Biochemist: Which surface of the target does the binder cover?

Structural biologist: Mainly two exposed strand edges of a HutD family protein from Crenobacter cavernae, with a strand of the minibinder paired along each. All binding here is predicted by computer from modelled structures, and none is measured.

Biochemist: These are the starting sequences.

Target: MEERRRQHAPGRDPPAGADLETFDYRISLANVASDGPFSFFSGVDRTLALITGERDGDGLELSFADSATHHSLTPQSAPLVFAGELAVVSRLTGGPVLDFNVMTRRARCRHRVSELRLTEALTLAHGADTFLLLAAGDACTANDGFRCETLARLDALSLAVPGVLTLTPHGPCRLFRIEILPAGA

Binder: MIRVEEDDDEGIVRIVFETEDTLFRLEMALDAEVEVEYDSDRGVLRVRRPSPSVVEATLEGRRRR

The predicted pose of the binder on its target:
């Protein structure tokens, strides 16, 4: 076990090093093992969800500075959407959790995150710049008629061009669908 | 381009894949046993040996208009 392992709070500024000078979108997974404030992101919309906790009841309580609003977020909660300018403090309600975060620059694009809980095959149409993440449960096979990719937990698939996809779960599974969409008309 | 960076002081390994439009970064414990497959042409990311070894994984991109 690493005694000096660095911990990342959700929404922290990126580490020093190579990055795109200004991202249009960011999709991230992070292990959250400590309480703390989120970083401020001017002009950014965010969606946050939890994928796992180590124990029943593991989650995050989020305190928003603009109101008395509190949100309890667990792996069973729907994804939470909020503005990146909003000051937020998170508190672990139990042990460490794995979070999932999507950010988009409001002037450049927007995003939509949908949760899919599958027990049977599902055929769906998708736009460009769509991502799938298998968050929990059994593997799932994605087939677009030309290729076939089987995803296990935490595997991701990028769908760059519009198409139709059949998702065939090998057993009950949970996926996130992330759509990067044009900014408003 | 894929590159691997080690930070012995912090005890992490950083895997970075960068193209003109995207950057993927995976940080994990230095002694983690992981298998990583990132195929940007096929759009597949597979990380085996599992999420507790991963500190953070981040994909950033630009959208063309």
């Amino acid at each position: 076990m690493e005694e000096r392992r660095r911990q990342h709070a959700p929404g922290r500024d990126p580490p020093a090093g190579a990055d795109l000078e200004t991202f249009d979108y960011r999709i991230s997974l992070a292990n959250v093992a400590s309480d703390g404030p989120f970083s401020f992101f001017s002009g950014v919309d965010r969606t946050l969800a939890l994928i796992t906790g180590e124990r029943d009841g593991d989650g995050l309580e989020l305190s928003f500075a603009d109101s008395a609003t509190h949100h309890s977020l667990t792996p069973q909660s729907a994804p939470l959407v909020f503005a990146g300018e909003l000051a937020v403090v998170s508190r672990l309600t139990g042990g460490p959790v794995l979070d999932f975060n999507v950010m988009t620059r409001r002037a450049r694009c927007r995003h939509r995150v949908s949760e899919l809980r599958l027990t049977e095959a599902l055929t769906l149409a998708h736009g460009a710049d769509t991502f799938l993440l298998l968050a929990a449960g059994d593997a799932c096979t994605a087939n677009d008629g030309f290729r076939c990719e089987t995803l296990a937990r935490l595997d991701a698939l990028s769908l760059a061009v519009p198409g139709v996809l059949t998702l065939t779960p090998h057993g009950p599974c949970r996926l996130f669908r992330i759509e990067i969409l044009p900014a408003g008309a | 381009m894929i590159r691997v960076e080690e930070d012995d002081d912090e005890g992490i390994v950083r895997i970075v894949f960068e193209t003109e439009d995207t950057l993927f970064r995976l940080e994990m414990a230095l002694d983690a046993e992981v298998e990583v497959e990132y195929d940007s042409d096929r759009g597949v990311l597979r990380v085996r040996r599992p999420s507790p070894s991963v500190v953070e994984a981040t994909l950033e991109g630009r959208r063309r208009r």

Every mutation is in the binder. What happens with Thr22Ile and Glu60Ser?

Structural biologist: Thr22 grazes the target's Tyr25. Glu60 lies near its Asp19, rests against Phe23 and forms a salt bridge with Arg26. Predicted binding is weaker, so the starting design remains the current lead. No reliable pose emerges, perhaps because serine cannot supply that bridge.

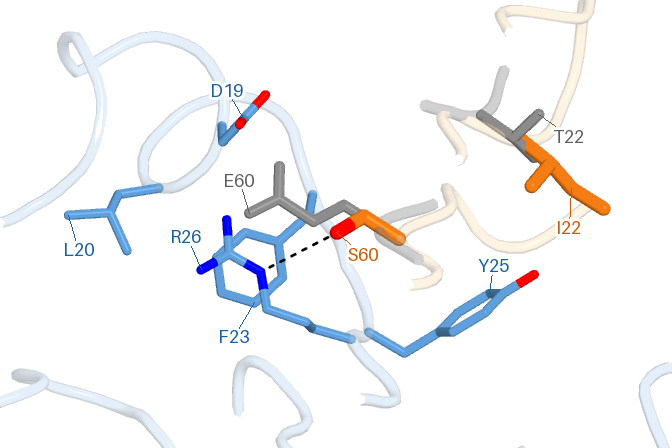
Glu60Ser and Thr22Ile near target Phe23, Tyr25 and Arg26, with old side chains gray, new ones orange and target residues blue. In every panel, a dashed line is a polar contact in that particular model; a bond that most other predictions lack is treated as absent in the text.

Biochemist: What about Ser53Gly with Val55Leu?

Structural biologist: Ser53 has no steady contact; Val55 touches target His8 and pairs its backbone with Asn31. Predicted binding is improved, making this the current lead. Leu55 keeps the pairing without the His8 contact, and binder Val47 gains a backbone hydrogen bond to target Asp155. Neither mutation can be credited alone.

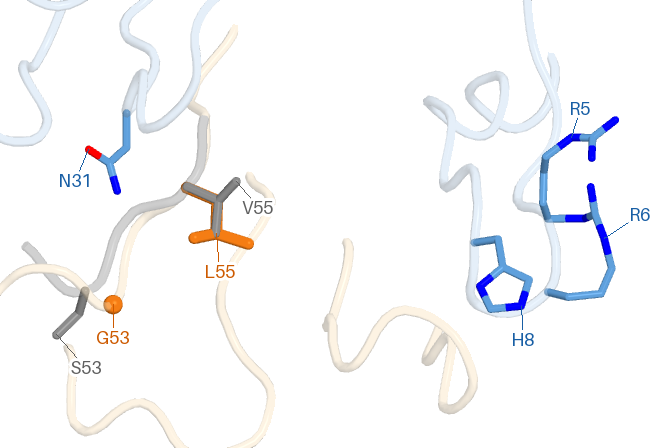
Val55Leu and Ser53Gly, with target His8 and Asn31.

Biochemist: From there, Glu56Arg and Glu60Ile?

Structural biologist: Glu56 sits against target Ala30, and Glu60 bridges to Arg26. The modelled interaction gets weaker. The pose shifts, and although Ile60 packs against target Leu20, Phe23 and Arg26, the bridge is gone. Arg56 also brings positive charge near Arg26, so both changes probably suit that arginine poorly.

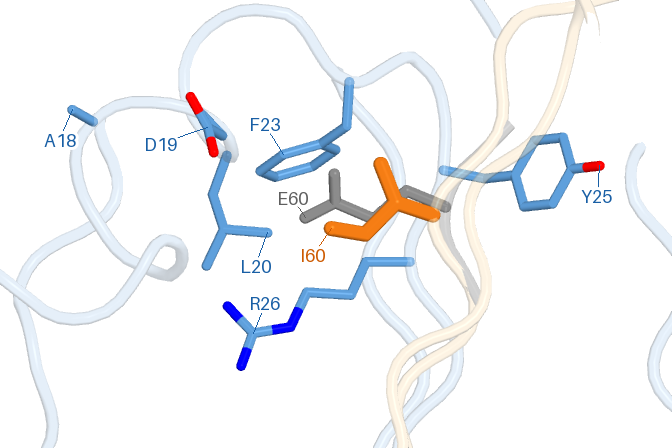
Glu60Ile beside target Leu20, Phe23 and Arg26.

Biochemist: And Arg48Tyr with Arg62Asp?

Structural biologist: Arg48 forms a salt bridge with target Asp155. Arg62 lies against the target's Thr22 and Asp24, hydrogen bonding to the Thr22 backbone. Predicted binding is greatly reduced, with no dependable pose. Removing positive charge beside two aspartates is a plausible cause.

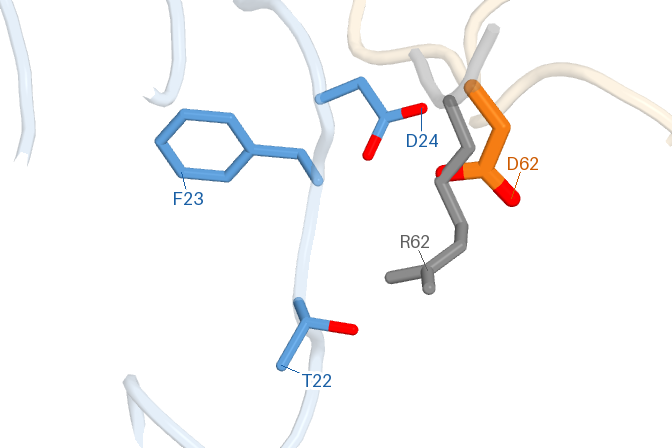
Arg62Asp near target Thr22, Phe23 and Asp24.

Biochemist: How do Arg42Gln and Arg46Trp fare?

Structural biologist: Both arginines bridge to target Glu149, and Arg46 also bridges to Asp155 and hydrogen bonds to the Thr150 backbone. This variant is expected to be a much weaker binder. The replacements hardly reach the target, the pose moves, and backbone pairing with target Ala156 and Ser158 disappears. The charges may help hold that strand in place.

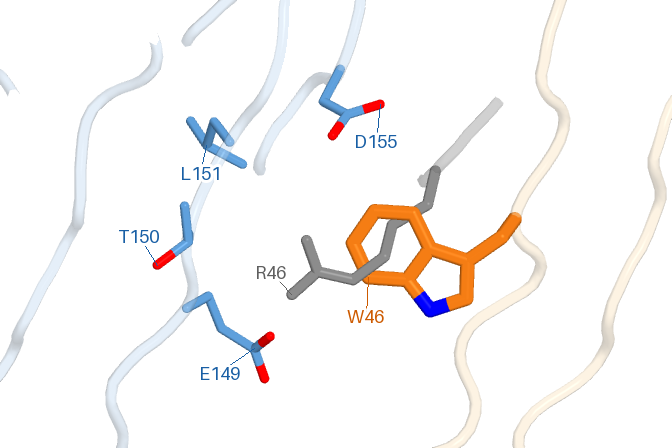
Arg46Trp with target Glu149, Thr150 and Asp155.

Biochemist: What does the step with Thr22Glu and Val47Ile do?

Structural biologist: Binder Thr22 brushes target Tyr25, and Val47 has its backbone bond to Asp155. The pair is predicted to stabilize the complex and is carried forward. Glu22 hydrogen bonds to Tyr25, which may explain the gain, while Ile47 only skims target Arg153, Leu154 and Asp155.

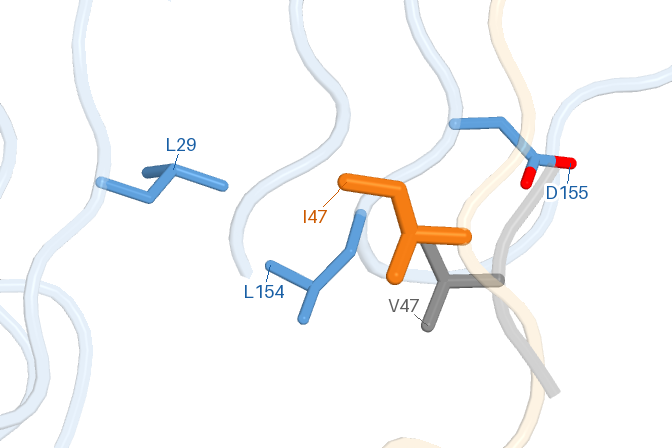
Val47Ile near target Leu29, Leu154 and Asp155.

Biochemist: Next, Glu27Asp and Glu60Gln?

Structural biologist: In the current lead, these glutamates form salt bridges with target Arg12 and Arg26, respectively. Predicted binding is much weaker. In a shifted pose, the shorter Asp27 has no steady partner, and Gln60 keeps its packing but offers Arg26 only a neutral hydrogen bond. Charge pairing seems to matter beyond shape.

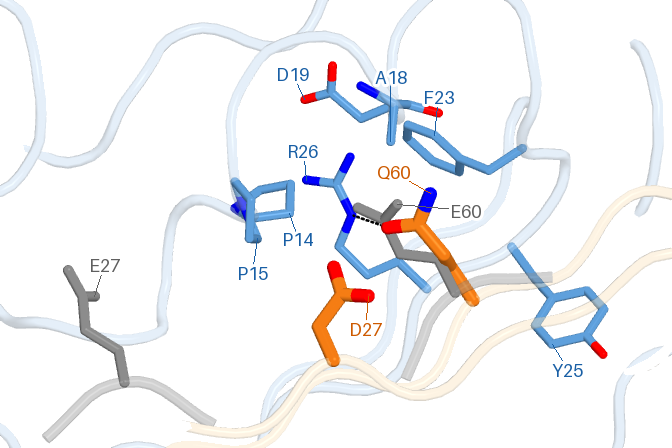
Glu60Gln and Glu27Asp, with target Pro15, Phe23 and Arg26.

Biochemist: How about Leu55Val and Arg62Trp?

Structural biologist: Leu55 pairs with target Asn31, and Arg62 rests on Leu20 and Asp24. The modelled interaction gets far weaker, and no convincing pose remains. Valine was accommodated at 55 in the starting design, so suspicion falls on the bulky, uncharged tryptophan.

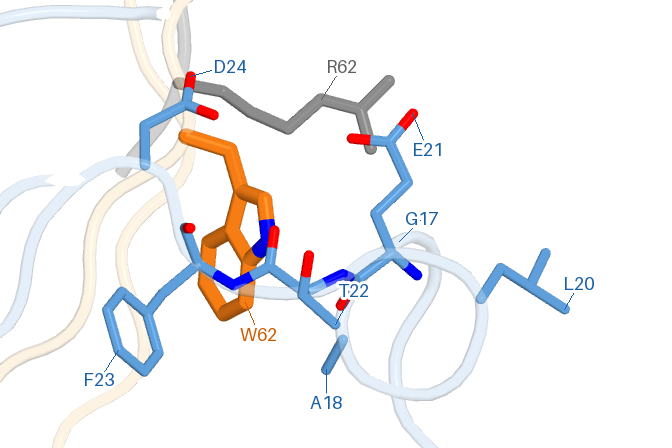
Arg62Trp among target Leu20, Thr22 and Asp24.

Biochemist: And Arg42Asp together with Glu60Tyr?

Structural biologist: Arg42 bridges to target Glu149 and makes a backbone hydrogen bond with Arg147; Glu60 bridges to Arg26. These mutations are predicted to destabilize the complex severely. The pose is uncertain, but both bridges become impossible, and aspartate could repel Glu149.

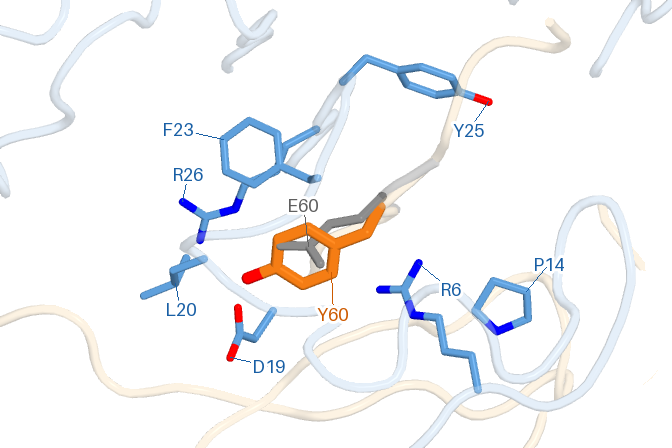
Glu60Tyr near target Leu20, Phe23 and Arg26.

Biochemist: What comes of Val16Leu and Leu30Arg?

Structural biologist: Neither original residue touches the target consistently. Predicted binding is much stronger, and this becomes the current lead. The new side chains make no steady contacts either, though binder Arg62 settles against target Thr22, near the similarly charged Arg108. The contacts don't explain the gain; an effect on the binder's own fold is possible.

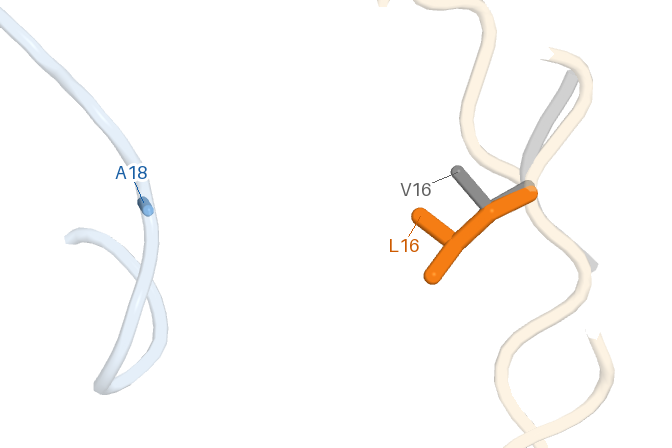
Val16Leu, with target Ala18.

Biochemist: Then Asp9Thr and Gly43Val?

Structural biologist: Asp9 has no regular partner, while Gly43 pairs its backbone with target Ser158. Predicted binding is sharply reduced. Val43 keeps that bond and adds packing, but the pose shifts, separating binder Arg42 from target Arg147 and binder Arg48 from Asp155. A branched side chain may crowd this strand edge.

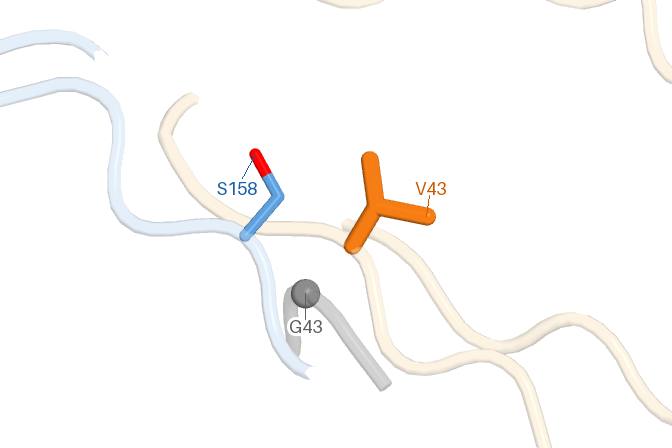
Gly43Val beside target Ser158.

Biochemist: What about Arg25Ala and Pro52Ser?

Structural biologist: Binder Arg25 leans on target Pro15, close to the positive Arg26, and Pro52 makes a backbone hydrogen bond with Asn31. The result is expected to be a far weaker binder, with no trustworthy pose. Lost packing or a looser loop could be responsible.

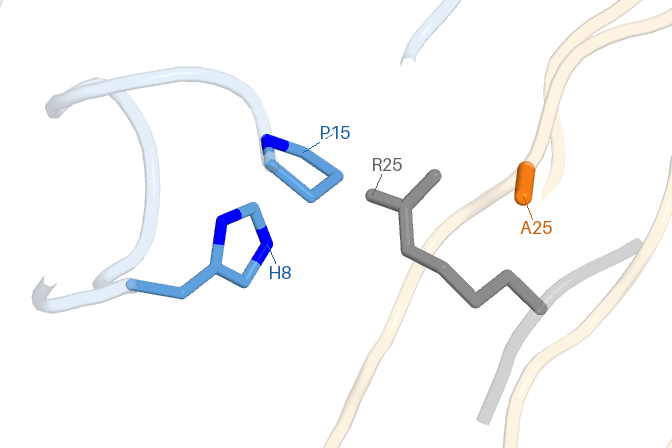
Arg25Ala near target His8 and Pro15, with the variant overlaid on the earlier design's pose.

Biochemist: And Glu27Arg with Arg48Lys?

Structural biologist: Glu27 by now has no steady contact, and Arg48 bridges to target Asp155. Predicted binding is weaker. Neither replacement finds a lasting partner. Lysine keeps the charge but apparently lacks the reach or hydrogen bonding geometry of arginine.

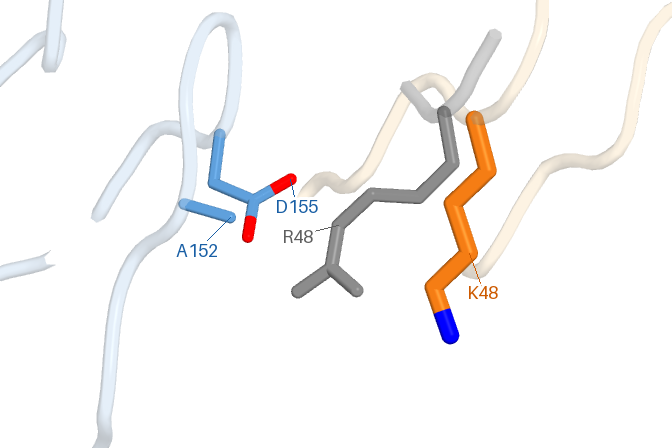
Arg48Lys near target Ala152 and Asp155.

Biochemist: How does the step with Glu10Gln and Leu45Trp go?

Structural biologist: Glu10 no longer holds any steady contact; Leu45 pairs its backbone with target Ala156. The modelled interaction gets much weaker. Gln10 grazes target Arg6, and Trp45 adds packing against Ile27 and Ala156, but binder Pro50 leaves target Leu154. The large ring may disturb the fit nearby.

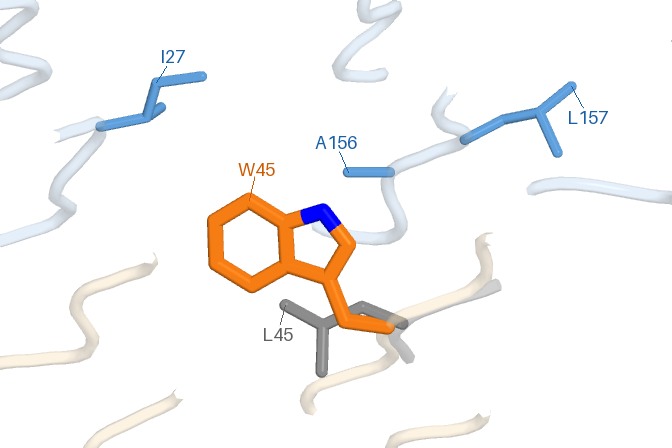
Leu45Trp with target Ile27, Ala156 and Leu157.

Biochemist: Next, Asp9Ser and Glu56Asp?

Structural biologist: Asp9 is still without a partner, and Glu56 lightly touches target Pro10 and Ser28 through Ala30. Predicted binding is greatly reduced. Yet new salt bridges join Asp56 to target Arg6 and binder Arg64 to target Asp129, while Arg62 leaves target Thr22. The contacts offer little explanation. Both variants lacking Asp9 do poorly, hinting at a role within the binder.

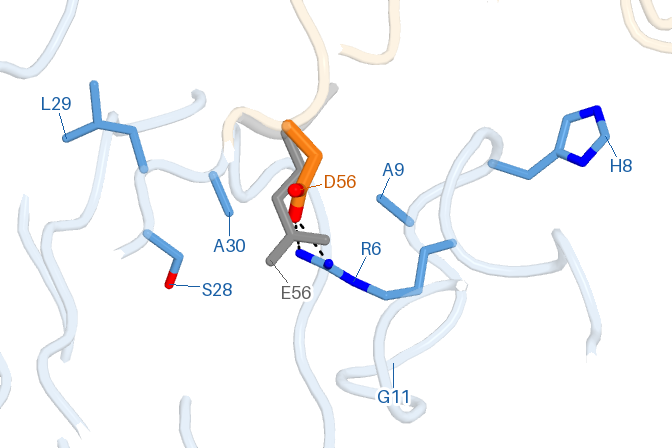
Glu56Asp near target Arg6, Ser28 and Ala30.

Biochemist: What of Leu55Phe and Thr58Lys?

Structural biologist: Leu55 pairs with target Asn31, and Thr58 nestles against Arg26 and Ser28. This pair is predicted to destabilize the complex. The pose shifts as Phe55 reaches target Leu98 and Lys58 bridges to Asp19. Lys58 also sits near Arg26, where repulsion may offset those additions.

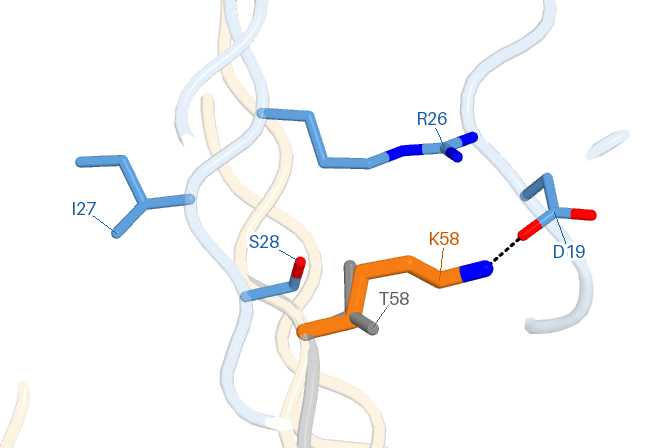
Thr58Lys with target Asp19, Arg26 and Ser28.

Biochemist: And Pro50Phe with Leu59Gly?

Structural biologist: Pro50 rests on target Leu154; Leu59 pairs with Ile27 and packs against Phe131. Predicted binding is far weaker, and the binder has no clear placement. Glycine removes a hydrophobic contact and probably loosens the strand, though replacing the proline could hurt too.

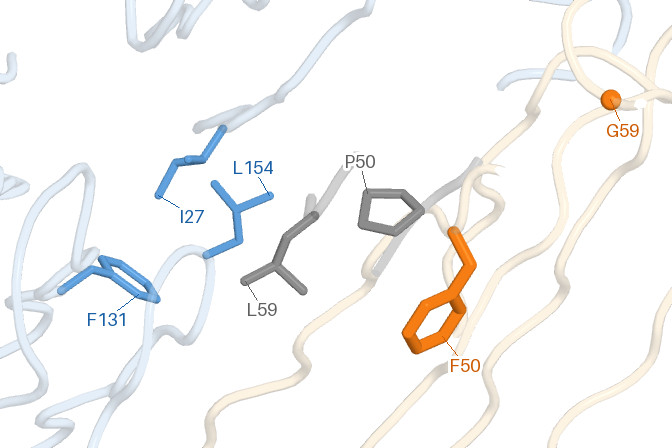
Leu59Gly and Pro50Phe with target Ile27, Phe131 and Leu154, the variant overlaid on the earlier design's pose.

Biochemist: How about Arg25Met and Ile47Val?

Structural biologist: Arg25 lies on target Pro15, and Ile47 skims Leu29 and Arg153 through Asp155. The modelled interaction gets much weaker. Met25 has no steady contact, Val47 remains marginal, and backbone bonds to target Arg147 and Asn31 vanish. Together with the alanine variant, this suggests Arg25 is useful despite the nearby positive charge.

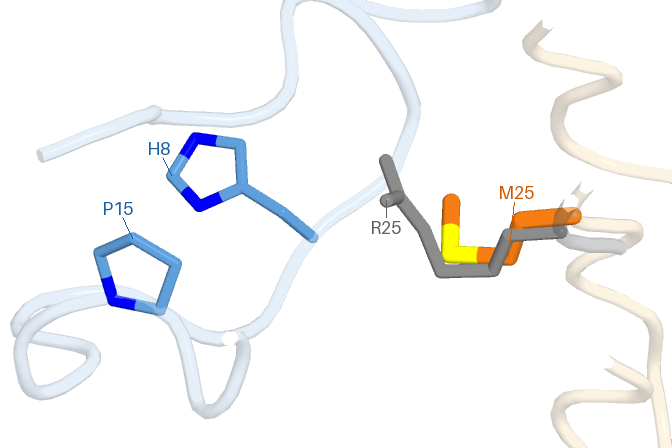
Arg25Met near target His8 and Pro15.

Biochemist: Which design comes out best overall?

Structural biologist: The one carrying Val16Leu, Thr22Glu, Leu30Arg, Val47Ile, Ser53Gly and Val55Leu. Its predicted binding is much stronger than at the start, with a confidently modelled interface, although the Glu22 hydrogen bond does not persist.

Final binder: MIRVEEDDDEGIVRILFETEDELFRLEMARDAEVEVEYDSDRGVLRIRRPSPGVLEATLEGRRRR

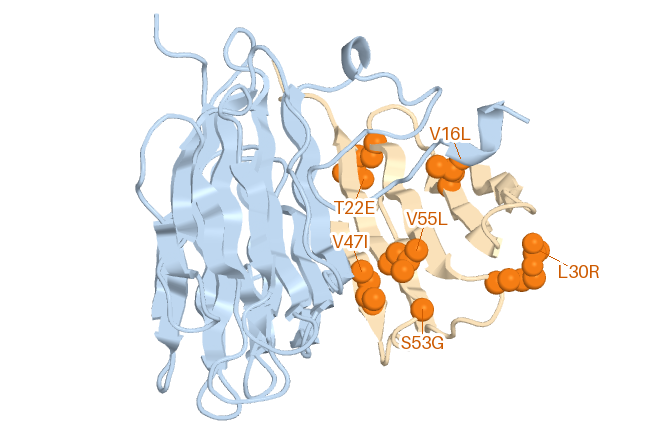
The final complex, with the target pale blue, the binder pale orange and side chains that differ from the start as orange spheres.

Biochemist: So what does this target want from a binder?

Structural biologist: The predictions favor backbone pairing along both edges: binder positions 43 and 45 with target Ser158 and Ala156, and 55, 57, 59 and 61 with the stretch from Asn31 back to Asp24. They favor binder arginines at 42, 46 and 48 facing target Glu149 and Asp155, at 62 beside Asp24 and at 25 on Pro15, with glutamate at 60 for Arg26. Binder Leu59 and Pro50 supply hydrophobic packing against target Phe131 and Leu154.

They disfavor removing those charges, adding positive ones at 56 or 58 near target Arg26, and enlarging binder Gly43 or Leu45. Extra contacts often accompany weaker predicted binding, while the largest gain comes from positions with no steady contact. Because the mutations come in pairs, each position's preference remains an inference.